# Designing a minibinder for a DUF4440 domain-containing protein

The target is a bacterial DUF4440 domain-containing protein.

Target sequence: MEISIQTQEIESLEKQLIEAIKKSDIPFLESVIHEDLRFIAPNGLIVTKEMDLDSHKNKTMLVESIVSKLEEIQIINDTAIVLIVYDTKGTMLGNPIEGRFRYLRVWKQFSNGYQIIAGSCIKIES

Starting binder sequence: SMSEEEEEKKLEEVFKEVIEMFNKGNILSLEEIENMIRAKGIDPSSKSPRFRRYREAFALMIGN

Predicted starting complex, target first:
Amino acid sequence: MEISIQTQEIESLEKQLIEAIKKSDIPFLESVIHEDLRFIAPNGLIVTKEMDLDSHKNKTMLVESIVSKLEEIQIINDTAIVLIVYDTKGTMLGNPIEGRFRYLRVWKQFSNGYQIIAGSCIKIES
Amino acid sequence: SMSEEEEEKKLEEVFKEVIEMFNKGNILSLEEIENMIRAKGIDPSSKSPRFRRYREAFALMIGN
Repeated sequence: MEISIQTQEIESLEKQLIEAIKKSDIPFLESVIHEDLRFIAPNGLIVTKEMDLDSHKNKTMLVESIVSKLEEIQIINDTAIVLIVYDTKGTMLGNPIEGRFRYLRVWKQFSNGYQIIAGSCIKIES
Repeated sequence: SMSEEEEEKKLEEVFKEVIEMFNKGNILSLEEIENMIRAKGIDPSSKSPRFRRYREAFALMIGN
């Protein structure tokens, strides 16, 4: 089994991302989300960087726990495709919300590091 | 006409229903949610700050 340096970097970033989501770490999220991000949420809505950051700034959703299972990392030149499952629990405007979600997340390498440029998420049965 | 307090309570009721359905695996589209809001006698087309909060909540239900 061979693990590339790019794969190790993406694994580390994915772990840091989980912590940043739970802590609403705005500086970190700002640094790893590309300005032109397009993310498709489980309800089909297209989420931008501004919308994602605003949710953390406004405390619209508070993520209390994430149990993750990394399914795949595929490195294609300067791009990494990640498939990862989150079992997430939290609150949305004071209401308990939870579920199991499969994420497809695309990272692209820039001169200053990897940034998330695209993704989608679906709710799956748990 | 409906008071601000009454309108807020009805929006909260819709939101709680949407979250309960989401947790059970029934993920409603924005159009379906807007129809639920219309059924409460509220115009969902407003771009007012009040409706922005709900749109943020639904858009960010699982953002990142």

All structures and binding outcomes here are computed predictions, and none has been tested by experiment.

## Phenylalanine in place of Ile27

The binder's loop residue Ile27 rests against target Pro42, Asn43 and Lys123. With phenylalanine here, the predicted hold on the target is looser. The mutant has no reliable bound position, perhaps because the ring is too bulky for this site.

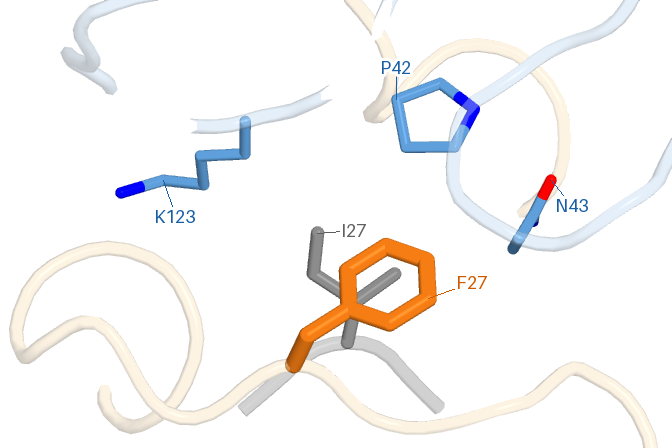
Phenylalanine (orange) in place of binder Ile27 (gray), with target Pro42, Asn43 and Lys123 (blue). The close-ups each come from a single predicted structure, whose polar contacts are dashed; the text follows the consensus of the predictions, so the two can differ.

## Arginine in place of Ala57

Ala57, in the binder's third helix, touches target Leu93. Carrying arginine instead, the binder is predicted to bind worse than the parent sequence. Arginine still reaches Leu93, but binder Arg53 no longer does. A long, charged side chain probably suits this nonpolar spot poorly.

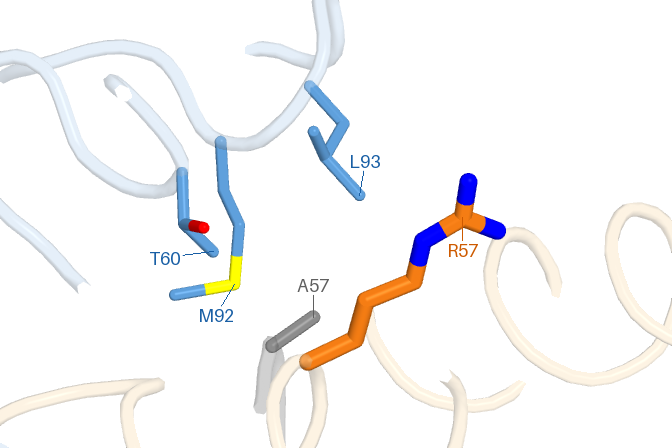
Arginine in place of binder Ala57, with target Thr60, Met92 and Leu93.

## Glutamine in place of Ile27

When glutamine replaces binder Ile27, beside target Pro42, Asn43 and Lys123, modelled contact with the target weakens. Again the complex cannot be placed with confidence. Together with the phenylalanine mutant, this suggests a need for a compact, nonpolar side chain.

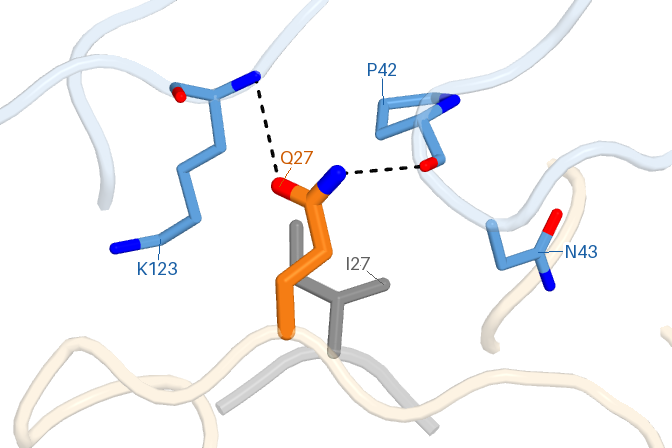
Glutamine in place of binder Ile27, with target Pro42, Asn43 and Lys123.

## Leucine in place of Phe15

Phe15, in the binder's first helix, lies against target Met92, Leu93 and Asn95. What leucine does to predicted binding is improve it, and this mutant becomes the parent sequence.

Leucine keeps only the Leu93 contact, but binder Glu12 gains a hydrogen bond to target Asn95, and the backbone of binder Phe22 gains one to target Lys123. Binder Glu56 also escapes the like charge of target Asp54. The smaller side chain may let the binder settle more comfortably, although some contacts elsewhere are lost.

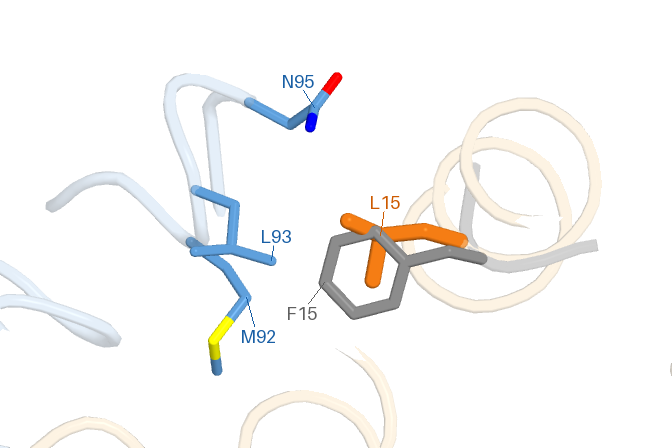
Leucine in place of binder Phe15, with target Met92, Leu93 and Asn95.

## Alanine in place of Gly25, isoleucine in place of Tyr54

The binder's loop residue Gly25 grazes target Lys123, while Tyr54 in its third helix leans on target Leu93. In simulations, the mutant with alanine at 25 and isoleucine at 54 binds far less favorably than the parent sequence. No dependable arrangement emerges. Either a stiffer loop or the missing aromatic ring could be responsible.

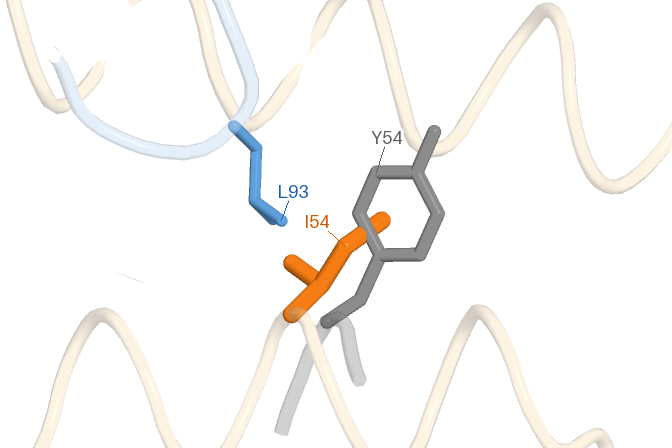
Isoleucine in place of binder Tyr54, with target Leu93.

## Valine in place of Ile27

Valine replaces binder Ile27 against target Pro42, Asn43 and Lys123, and predicted affinity holds roughly steady. Valine preserves these contacts, as might be expected of another compact, branched hydrocarbon. The parent sequence keeps isoleucine.

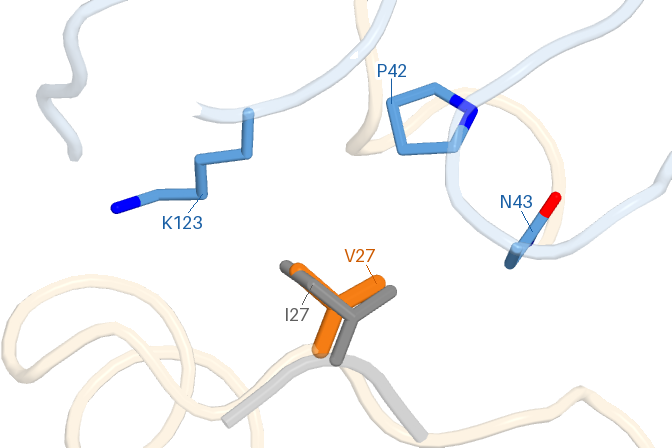
Valine in place of binder Ile27, with target Pro42, Asn43 and Lys123.

## Histidine in place of Gly63

Gly63, in the binder's terminal loop, only brushes target Met61, Val63 and Tyr103. The change to histidine makes the predicted hold tighter, and it joins Leu15 in the parent sequence.

The ring sits against target Phe39 and Asp52 and forms hydrogen bonds with Asp52 and Ser55. Histidine offers both a flat face and polar nitrogens, which probably suits this mixed aromatic and polar surface.

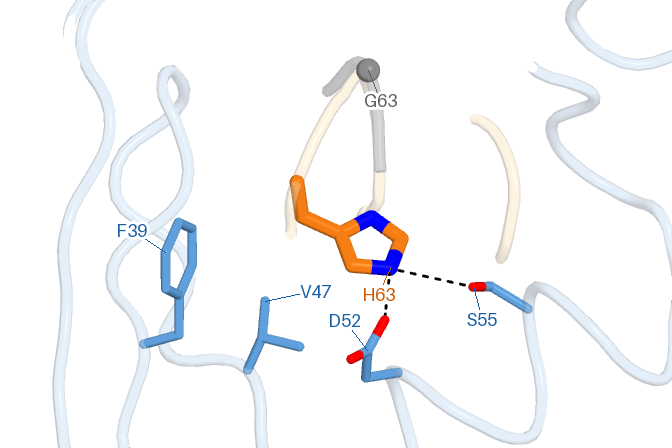
Histidine in place of binder Gly63, with the old binder laid onto the new pose and target Phe39, Val47, Asp52 and Ser55 drawn.

## Lysine in place of Leu60

Leu60, in the binder's third helix, contacts target Val47 and Met51. With lysine there, the binder is expected to bind worse than the parent sequence, so leucine stays.

Lysine leaves those nonpolar partners for a salt bridge with target Asp52 and hydrogen bonds to Ser55 and the Asp52 backbone. Binder Glu56 also moves back near target Asp54. The new polar bonds apparently fail to repay the lost hydrophobic contact and the added repulsion.

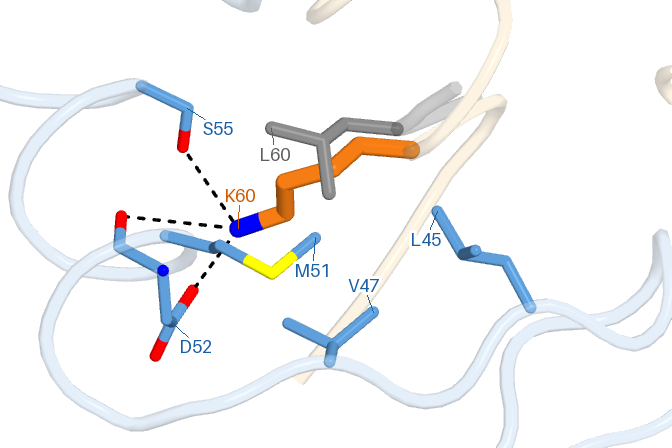
Lysine in place of binder Leu60, with target Leu45, Val47, Met51, Asp52 and Ser55.

## Methionine in place of Leu60

When methionine takes over from binder Leu60 beside target Val47 and Met51, predicted binding persists about unchanged. Methionine keeps both partners and reaches target Ser55, while binder His63 leaves target Phe39. Nonpolar character seems to matter more here than exact shape. The mutation is not carried forward.

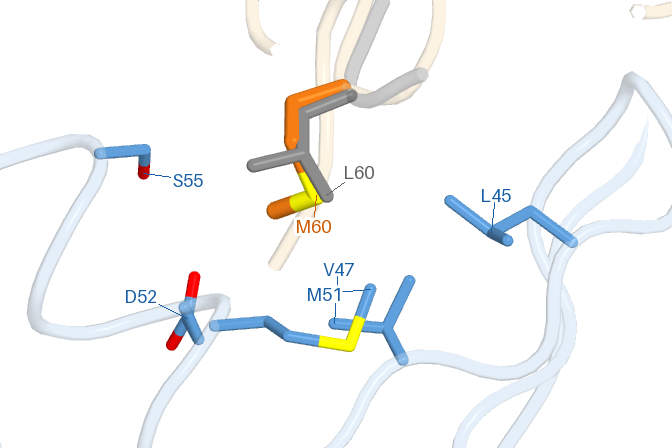
Methionine in place of binder Leu60, with target Leu45, Val47, Met51, Asp52 and Ser55.

## Lysine in place of Glu56, leucine in place of Ala57

Binder Glu56 forms hydrogen bonds with target Asn58 and Thr60, and binder Ala57 now touches target Met92 and Leu93. Lysine at 56 and leucine at 57 together reduce predicted binding relative to the parent sequence.

Leucine adds contact with target Thr60, but lysine loses the hydrogen bonds, and binder Glu12 loses its bond to target Asn95. Lost polar bonding and crowding are both plausible causes, and the paired mutations cannot separate them.

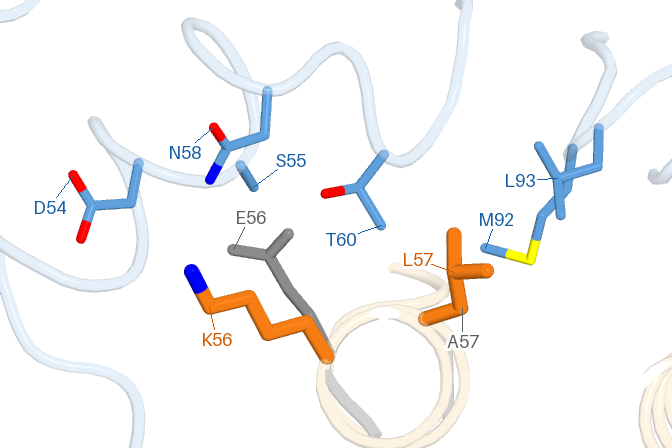
Lysine in place of binder Glu56 and leucine in place of Ala57, with target Asp54, Ser55, Asn58, Thr60, Met92 and Leu93.

## Leucine in place of Phe22

Phe22, in the binder's first helix, nestles against target Ile97, Phe101 and Lys123. In simulations, the leucine mutant binds much less favorably than the parent sequence.

Only a backbone hydrogen bond to Lys123 remains at this position, and binder Ile19, Asn23 and Ile27 lose contacts too. The aromatic ring probably anchors this region by spanning a space that leucine cannot fill.

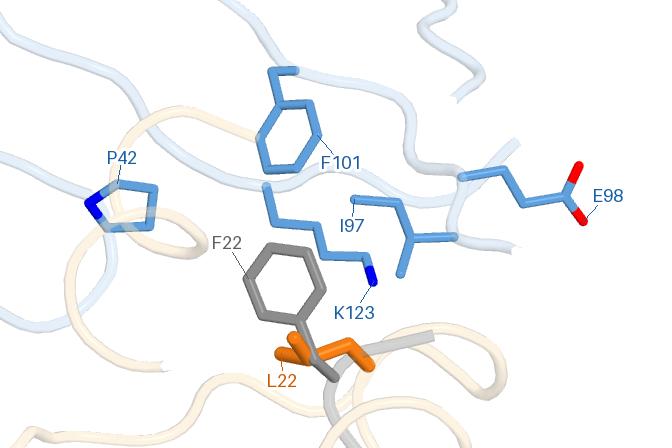
Leucine in place of binder Phe22, with target Pro42, Ile97, Glu98, Phe101 and Lys123.

## Leucine in place of Glu12

Glu12, in the binder's first helix, makes a hydrogen bond to target Asn95. With leucine in its place, computed affinity falls. Leucine scarcely reaches Asn95 and has no polar side-chain group to offer, so the missing bond is the likely cause.

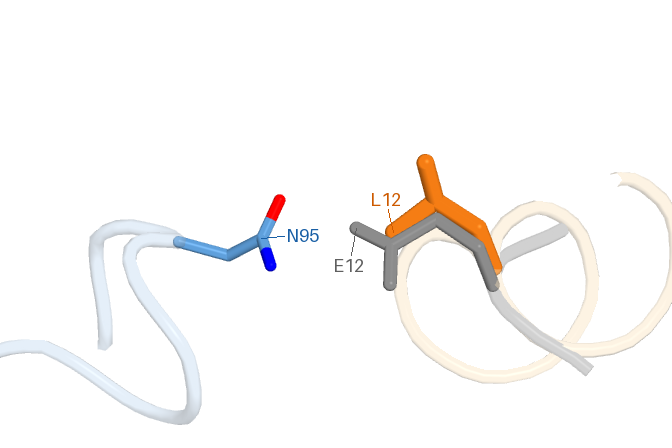
Leucine in place of binder Glu12, with target Asn95.

## Glutamine in place of Arg52, valine in place of Ile62

Arg52, in the binder's third helix, has no lasting target contact, while its loop residue Ile62 touches target Met61 and Phe101. With glutamine at 52 and valine at 62, the predicted hold is neither tighter nor looser, and neither mutation is kept.

Glutamine also stays clear of the target. Valine retains Phe101 and trades Met61 for Pro42, and binder His63 shifts its contacts. These exchanges seem to balance out.

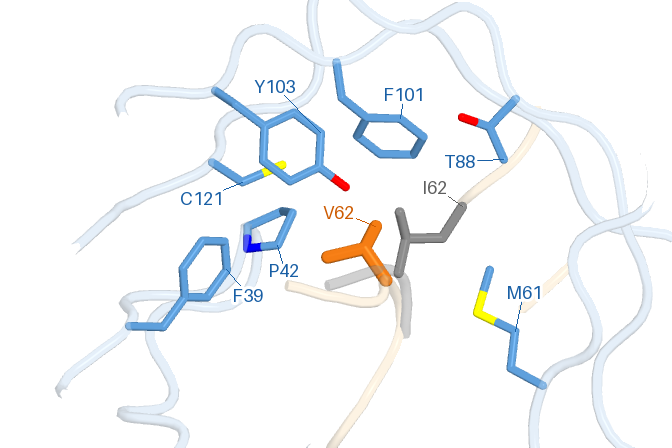
Valine in place of binder Ile62, with target Phe39, Pro42, Met61, Thr88, Phe101, Tyr103 and Cys121.

## Glycine in place of Ala57

Binder Ala57 sets its methyl group against target Met92 and Leu93. Carrying glycine, the binder is predicted to bind worse than the parent sequence.

Glycine only skims target Thr60 and Met92, and binder His63 loses its hydrogen bond to target Asp52. Since arginine also fares worse here, alanine may be the size that fills the gap without crowding. It also favors a helix more than glycine does.

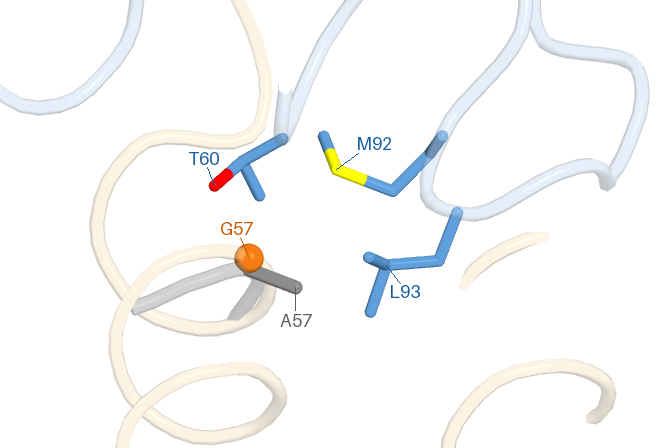
Glycine in place of binder Ala57, with target Thr60, Met92 and Leu93.

## Leucine in place of Glu12, tryptophan in place of Ser29

Binder Glu12 bonds to target Asn95, and the binder's loop residue Ser29 lightly touches target Asn43. When leucine at 12 and tryptophan at 29 are applied together, binding should weaken sharply.

The Asn95 bond disappears, tryptophan presses against target Asn43 and Gly44, and binder Leu60 loses target Met51. Leucine alone costs less, so tryptophan probably adds to the penalty, though its new contacts do not show why.

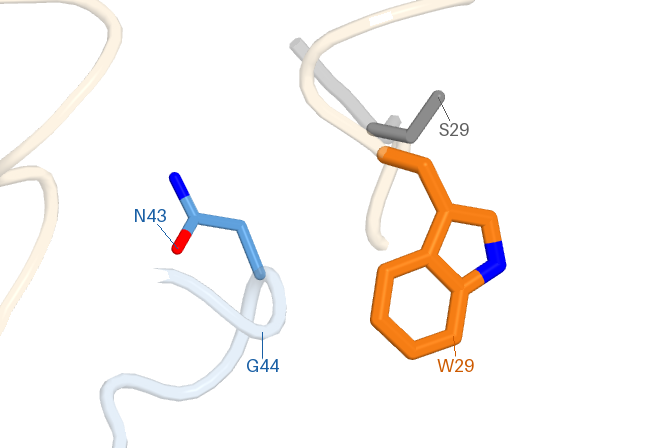
Tryptophan in place of binder Ser29, with target Asn43 and Gly44.

## Methionine in place of Asn23, glycine in place of Ile62

Asn23, in the binder's first helix, hydrogen-bonds to the backbone of target Glu98, and binder Ile62 touches target Met61 and Phe101. Methionine at 23 and glycine at 62 together improve predicted binding over the parent sequence, and both are kept.

Methionine lies along target Ile97 and Glu98, and its backbone bonds to target Lys123. The Gly62 backbone and binder Asn64 form hydrogen bonds with target Tyr103, while binder His63 and Asn64 give up bonds to target Ser55 and Asp52, respectively. Added nonpolar contact and a more pliable tail could each help, but neither mutation is tested alone.

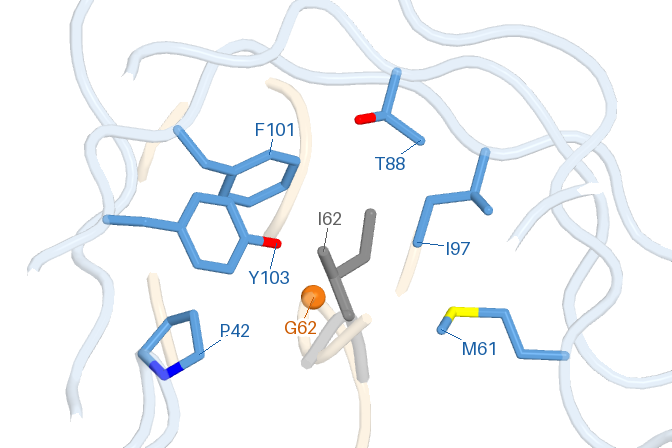
Glycine in place of binder Ile62, with target Pro42, Met61, Thr88, Ile97, Phe101 and Tyr103.

## What the target wants from a binder

The best design overall carries Leu15, Met23, Gly62 and His63. It is predicted to bind far better than the starting sequence, with a confidently modelled interface.

Final binder sequence: SMSEEEEEKKLEEVLKEVIEMFMKGNILSLEEIENMIRAKGIDPSSKSPRFRRYREAFALMGHN

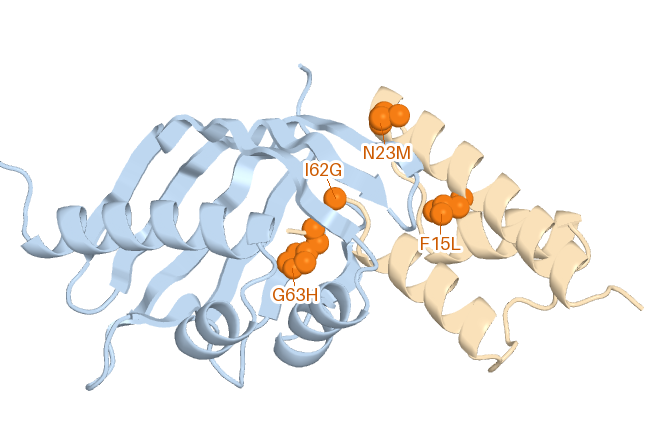
The whole final complex, with the target pale blue, the binder pale orange and the side chains that differ from the start as orange spheres.

The predictions favor nonpolar side chains of well-matched size. Binder position 22 wants its aromatic ring against target Ile97, Phe101 and Lys123, and position 27 wants isoleucine or valine beside target Pro42 and Asn43. Leucine at 15 and alanine at 57 suit the patch around target Leu93, while leucine or methionine at 60 covers target Val47.

The favored polar partners are binder Glu12 for target Asn95 and binder His63 for target Asp52. Binder Glu56, bonded to target Asn58 and Thr60, also looks worth keeping, though it is never changed alone. Met23 and Gly62 are supported as a pair.

The predictions argue against leucine at binder positions 12 or 22, phenylalanine or glutamine at 27, arginine or glycine at 57, and lysine at 60, even with its salt bridge. They also disfavor alanine at 25 combined with isoleucine at 54, and probably tryptophan at 29.